The target is the UPF0291 protein SAMN02745178_01183, from the Terrabacteria group.

Target sequence: MEKSKIDRINALAKKAKAIGLTERETAERDALRKEYLADMRAAFKQQLDSTYVQTADGAKIPYAEYAKLSKH

Starting binder sequence: MGLADKLYNFFMKLLNFLKQTLSAKDLKEIRKLKSEAEEIIKEIEADDKDSPDFKEELKEFAKIVYDGILFIERTLEKIAAQ

Co-folded model of the target and the binder:
Amino acid sequence: MEKSKIDRINALAKKAKAIGLTERETAERDALRKEYLADMRAAFKQQLDSTYVQTADGAKIPYAEYAKLSKH
Amino acid sequence: MGLADKLYNFFMKLLNFLKQTLSAKDLKEIRKLKSEAEEIIKEIEADDKDSPDFKEELKEFAKIVYDGILFIERTLEKIAAQ
């Protein structure tokens, strides 16, 4: 998610606390908040899918693969 | 700094840390990240300034991240025991 959108979320939260938001500003805040959470969830999954662990014998294994083996 | 900005900054730090190959030597940092996530969840629970709907969604994501960190910690502990 772009930094400018995060800055806008923070600005709207500050305005809401100080003087309140219009209906348009409330709708904008709600949309930005949903986008923020969706982007972070996707980024977390994507990063875990490309993270590796190194075992005691020095082998590099994808974290997601090693985690499946450890679930048992 | 707003809570959304604080959670974003923590999350970006976590993602950057996960770009490296993880091993047993990373347990100390993983445990530090776990404690930071716990503090953020407490801040979300204590926060009264946001709508209940957003607070609940933010807490849900923070718990998903926390559970991910916990699972990583346990994975590295198994590696350390080898």

Every structure and binding effect described here is a computational prediction, not a measurement.

## Step 1: F61E

The starting binder is the first template. Its Phe61, in helix 3, lies against target Leu37, Met40 and Arg41. Predicted affinity for the F61E variant stays about the same, so the template is unchanged. Glu61 keeps these contacts and adds a salt bridge to Arg41, which may offset the loss of the ring.

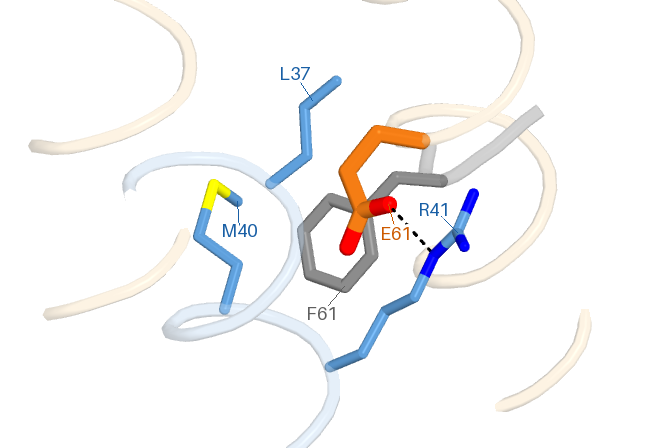
F61E beside target Leu37, Met40 and Arg41, with the old side chain in gray, the new one in orange and target residues in blue. Throughout, dashed lines are the polar contacts of just the one model drawn; some don't hold up in repeat predictions, and the text doesn't count them.

## Step 2: K19N

Binder Lys19, in the loop after helix 1, only grazes target Gln47. Should K19N be adopted, the target is expected to be held about as tightly. Asn19 is equally peripheral, and the template keeps lysine.

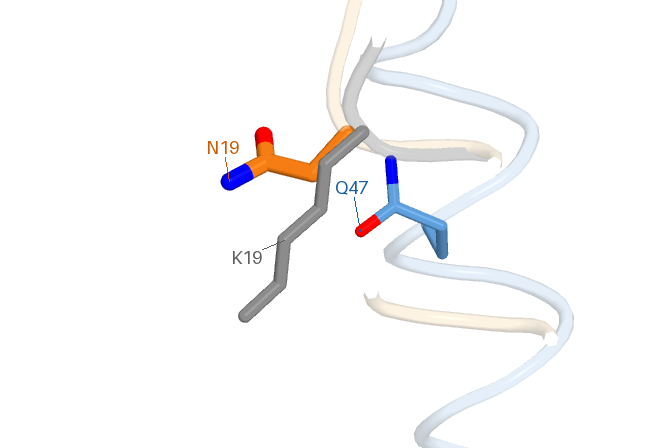
K19N near target Gln47.

## Step 3: L14F+F71E

Binder Leu14, in helix 1, contacts target Phe44, while Phe71, in helix 3, rests on target Tyr63 and Ala67. Placed in the template, L14F+F71E shifts predicted binding favorably, and both mutations are carried forward. Phe14 still meets Phe44, whereas Glu71 only skims target Tyr63, Ala67 and Lys71. Aromatic pairing at position 14 or an acid near the target lysine could help, but neither mutation is tested alone.

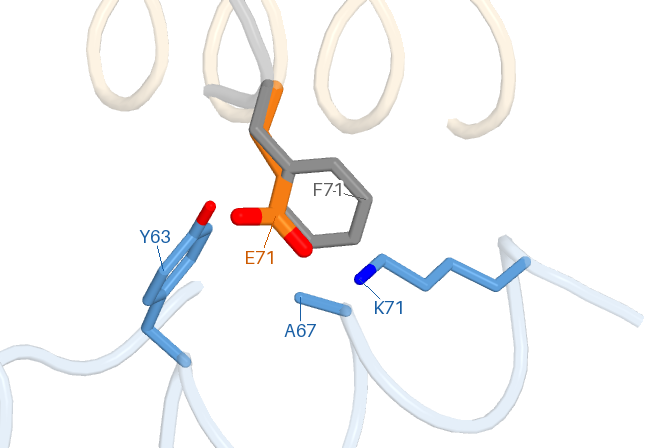
F71E with target Tyr63, Ala67 and Lys71.

## Step 4: E60M

Glu60, in binder helix 3, forms a salt bridge with target Arg41. Modelled binding under E60M is essentially preserved, and the template stands. Met60 has no consistent partner, while binder Asp48 gains a salt bridge to target Lys17. The original ion pair may contribute little, or contacts elsewhere may compensate.

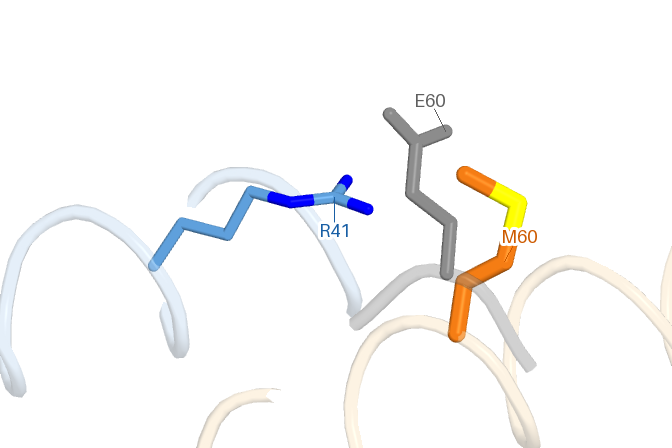
E60M with target Arg41.

## Step 5: F11Y+F54Y

Binder Phe11, in helix 1, sits against target Met40, Ala43 and Phe44. Phe54, in binder helix 3, meets target Arg33, Tyr36 and Leu37. Against the template, F11Y+F54Y is predicted to give a poorer binder and is set aside. Tyr11 hydrogen bonds to the Met40 backbone but loses Ala43, and Tyr54 retains only Arg33. The added hydroxyls may fit poorly on these largely nonpolar surfaces, though their effects cannot be separated.

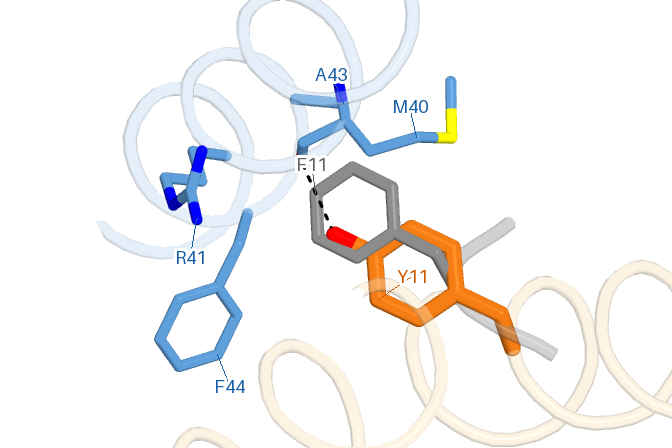
F11Y with target Met40, Arg41, Ala43 and Phe44.

## Step 6: L22W

Binder loop residue Leu22 touches target Thr51, and its backbone hydrogen bonds to that of target strand residues Tyr52 and Gln54. The prediction for L22W is sharply reduced binding, so leucine stays. Trp22 keeps those interactions and also reaches target Val53 and Tyr63, while binder Leu15 loses target Phe44. The bulky indole may strain the fit, but the contacts do not explain so large a loss.

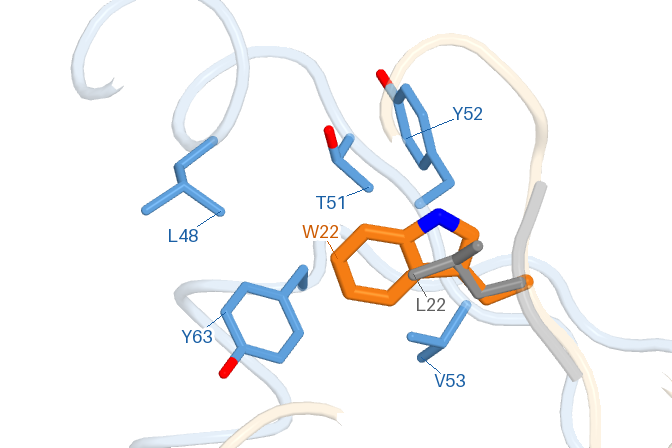
L22W with target Leu48, Thr51, Tyr52, Val53 and Tyr63.

## Step 7: E57F

Glu57, in binder helix 3, contacts only target Leu37. Predicted affinity for the E57F variant goes up greatly, making it the new template. Phe57 reaches target Ile6, Ile9, Arg33, Tyr36 and Leu37. Binder Ala4 moves from target Tyr36 to Ile6, and binder Asp53 gains a salt bridge to target Arg29. The ring probably fills a mostly hydrophobic site between target helices that suits a carboxylate poorly.

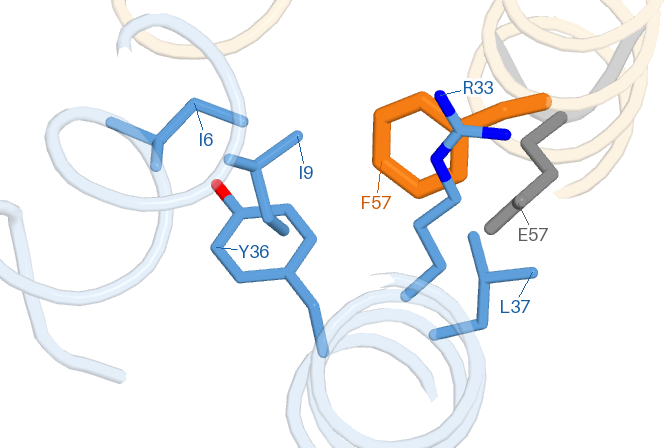
E57F with target Ile6, Ile9, Arg33, Tyr36 and Leu37, the old binder superimposed on the new pose.

## Step 8: L18Y

Leu18, at the end of binder helix 1, touches target Phe44 and Gln47 and makes backbone hydrogen bonds to target Gln47 and Thr51. With L18Y, the target is expected to be held more weakly, and the mutation is dropped. Tyr18 extends to target Leu48, but both hydrogen bonds disappear. Accommodating the larger ring probably displaces the backbone.

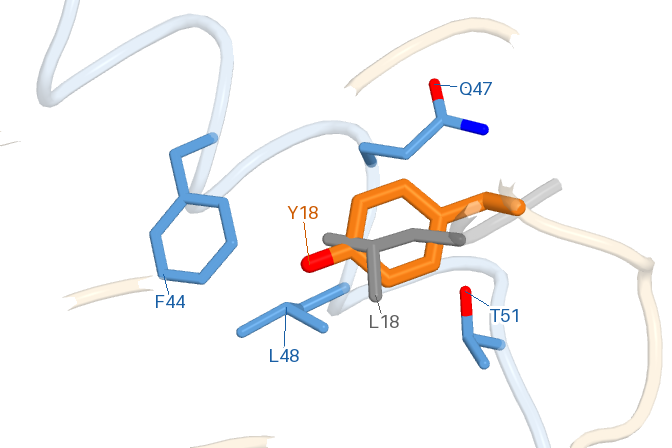
L18Y with target Phe44, Gln47, Leu48 and Thr51.

## Step 9: F57M

Binder Phe57 spans target Ile6, Ile9, Arg33, Tyr36 and Leu37. Introducing F57M causes a large unfavorable shift in computed binding, so the template retains phenylalanine. Met57 reaches only Arg33 and Tyr36, and binder Asp53 loses its salt bridge to target Arg33. Hydrophobicity alone appears insufficient, as a slender, flexible chain does not cover the site the way a flat ring does.

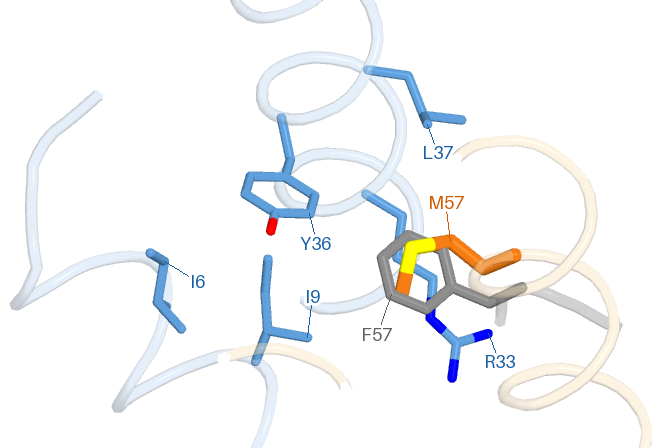
F57M with target Ile6, Ile9, Arg33, Tyr36 and Leu37.

## Step 10: L18I

L18I moves the branch point of the binder side chain that meets target Phe44 and Gln47. Predicted binding is preserved, and the template is unchanged. Ile18 keeps both contacts and the backbone hydrogen bond to target Thr51. The bond to Gln47 is lost, which suggests it is dispensable.

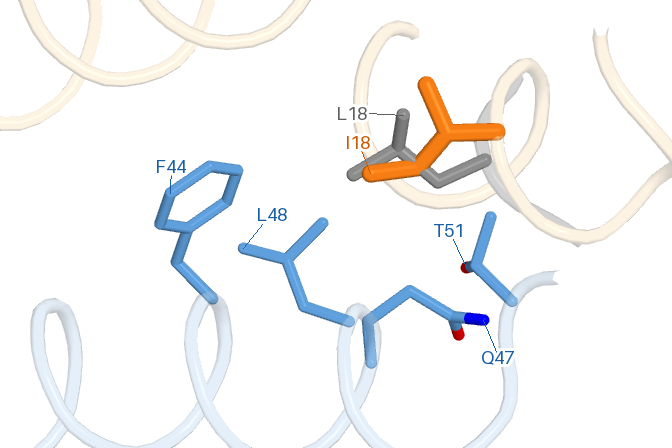
L18I with target Phe44, Gln47, Leu48 and Thr51.

## Step 11: K19I

K19I puts a branched, nonpolar residue at the binder loop position that brushes target Gln47. It is predicted to leave the binder about as good as the template and is not retained. Ile19 stays marginal, and binder Leu18 loses its hydrogen bond to Gln47 at no evident cost.

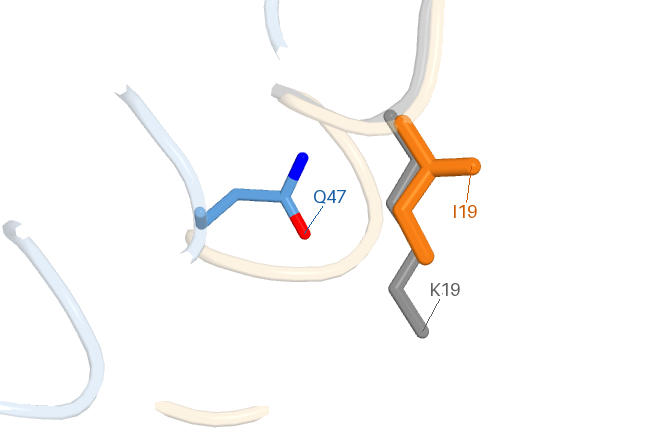
K19I near target Gln47.

## Step 12: F57Q+F61M

In binder helix 3, Phe57 bridges from target Ile6 and Ile9 to Arg33, Tyr36 and Leu37. Binder Phe61 now touches target Tyr36, Leu37 and Met40. The prediction for F57Q+F61M is reduced binding, and neither mutation is kept. Met61 preserves the contacts of the ring it replaces, but Gln57 holds only Arg33. Position 57 is therefore the likelier cause, consistent with step 9, although this pair does not isolate it.

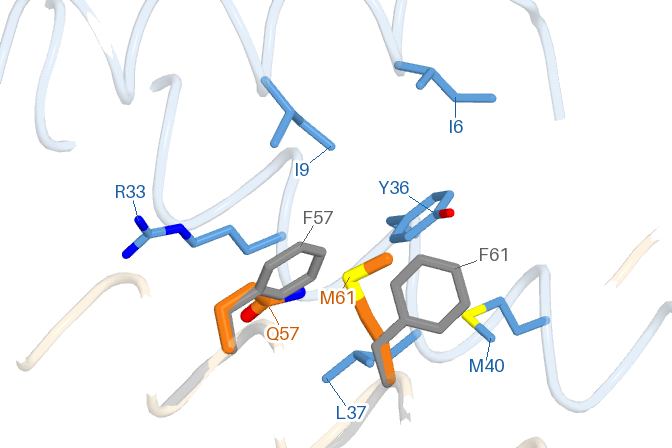
F57Q+F61M with target Ile6, Ile9, Arg33, Tyr36, Leu37 and Met40.

## Step 13: L18A

L18A trims binder Leu18, which lies against target Phe44 and Gln47, to a methyl side chain. Predicted affinity stays about level, and the template keeps leucine. Ala18 gives up that packing but retains the backbone hydrogen bond to target Thr51. The backbone seems to matter more here, though new contacts, such as binder Ile72 with target Leu48, may compensate.

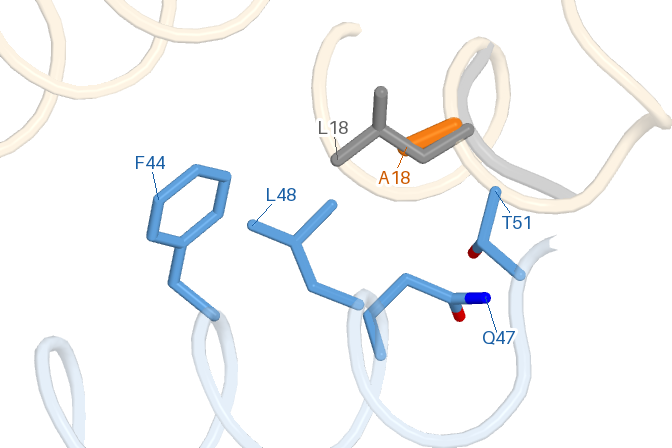
L18A with target Phe44, Gln47, Leu48 and Thr51.

## Step 14: K19Y

Binder Lys19 has only a glancing contact with target Gln47. Were K19Y adopted, the modelled hold on the target would be about equally tight, so the template stands. Tyr19 engages Gln47 no more closely, suggesting that even a large ring finds little to reach from here.

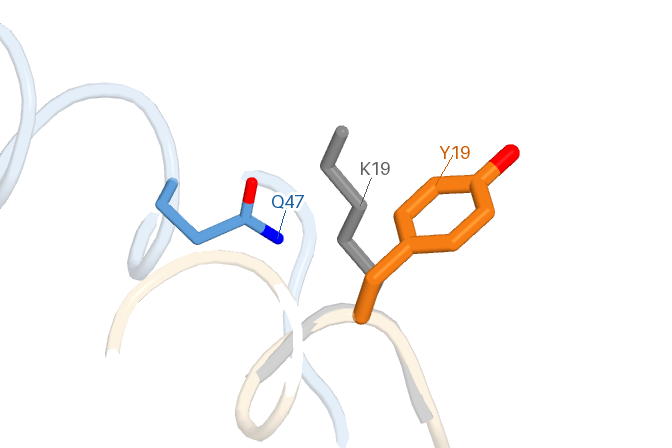
K19Y near target Gln47.

## Step 15: L18T+T75V

Binder Leu18 contacts target Phe44 and Gln47. Thr75, in binder helix 3, lies against target Tyr63 and Tyr66 and hydrogen bonds to the former. In the template, L18T+T75V leaves predicted binding roughly where it was, and the pair is not carried forward. Thr18 loses the packing but keeps backbone bonds to target Gln47 and Thr51. Val75 exchanges its hydrogen bond for contact with target Ala67, possibly an even trade.

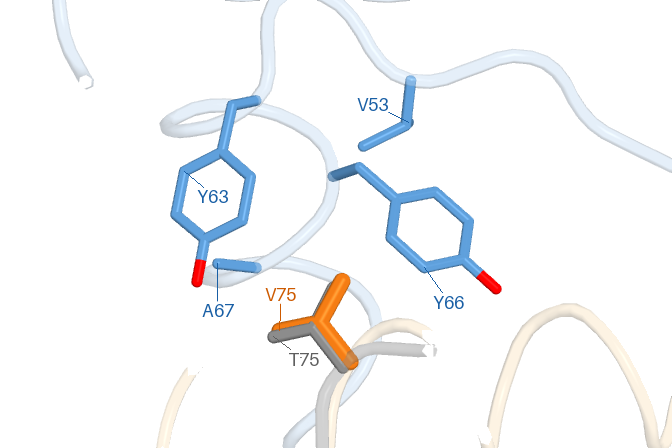
T75V with target Val53, Tyr63, Tyr66 and Ala67.

## Step 16: K32E

Lys32, in binder helix 2, makes no lasting contact with the target. Computed binding under K32E is about the same, and lysine remains. Glu32 also lacks a partner, so the charge reversal is probably too remote to matter.

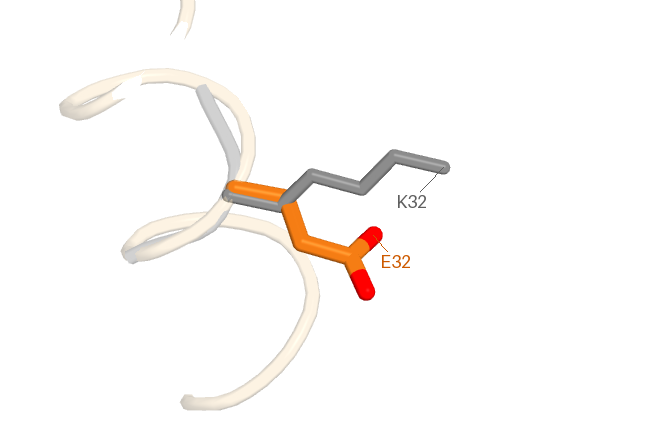
K32E, with no target residue near enough to be drawn.

## Step 17: F61E

F61E returns in a template carrying L14F+E57F+F71E, where binder Phe61 touches target Tyr36, Leu37 and Met40. The mutation is predicted to give a better binder and joins the template. Glu61 contacts Tyr36 and Met40 without forming a salt bridge, so its contacts do not explain the gain. The contrast with step 1 points to context: with Phe57 one turn away, a second ring may be redundant or crowded.

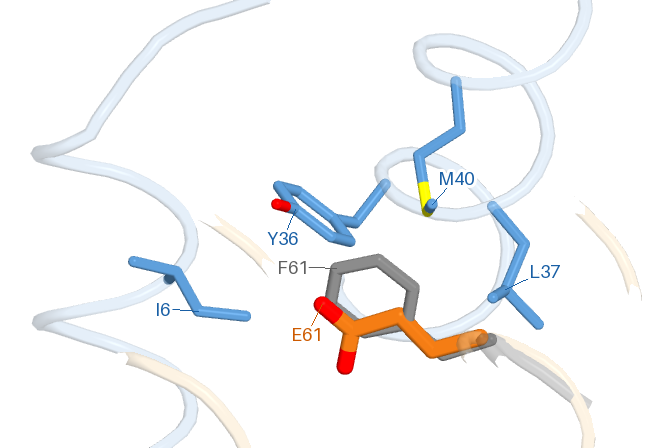
F61E with target Ile6, Tyr36, Leu37 and Met40.

## Step 18: K19L

Binder Lys19 still sits at the edge of target Gln47. The prediction for K19L is no appreciable effect on binding, and the template is retained. Leu19 makes the same faint contact as asparagine, isoleucine and tyrosine, which probably explains why all behave alike.

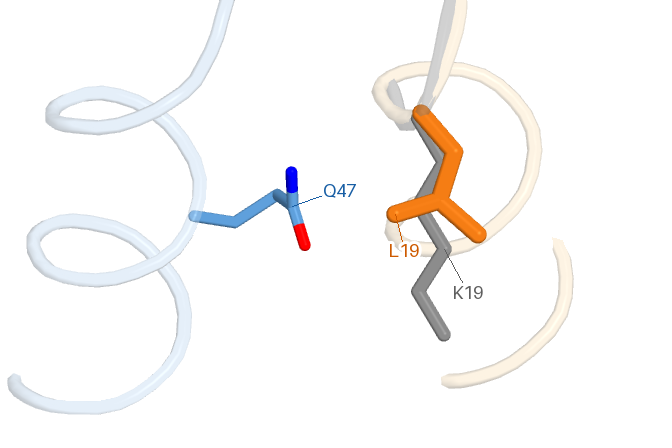
K19L near target Gln47.

## Final design and target preferences

The best design carries L14F+E57F+F61E+F71E. It is predicted to bind far better than the starting binder, and its interface is modelled with confidence.

Final binder sequence: MGLADKLYNFFMKFLNFLKQTLSAKDLKEIRKLKSEAEEIIKEIEADDKDSPDFKEFLKEEAKIVYDGILEIERTLEKIAAQ

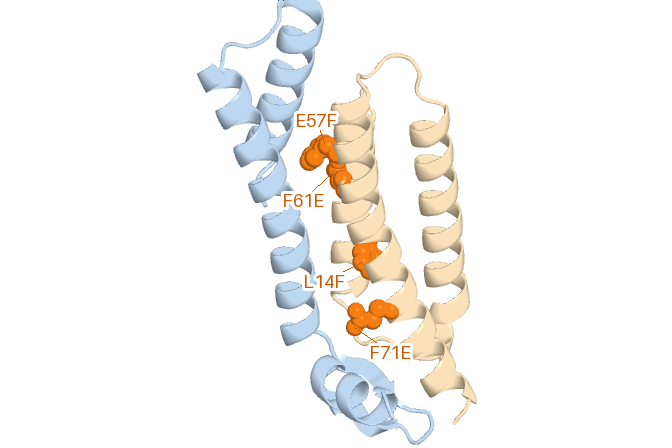
The final complex, with the target in pale blue, the binder in pale orange and side chains that differ from the start as orange spheres.

The predictions most clearly favor phenylalanine at binder position 57, covering target Ile6, Ile9, Arg33, Tyr36 and Leu37. Glutamate and methionine fare far worse there. In the template containing this ring, glutamate is preferred to phenylalanine at position 61.

Along helix 1, the favored design presents nonpolar Phe11, Phe14 and Leu15 to the target surface around Met40, Ala43 and Phe44. In helix 3, binder Asp53 pairs with target Arg29 and Arg33, while binder Glu71, Ile72, Thr75 and Ile79 gather around target Tyr63 and Tyr66. Phe14 and Glu71 are supported only as a pair, and positions 15, 53, 72 and 79 are never varied.

At binder positions 18 and 22, the predictions favor side chains of modest size, with backbone hydrogen bonds to target Thr51, Tyr52 and Gln54. They disfavor tyrosine at 18 and tryptophan at 22, even though both reach more of the target, and also paired tyrosines at 11 and 54. Binder positions 19, 32 and 60 tolerate the mutations tried, with no predicted gain.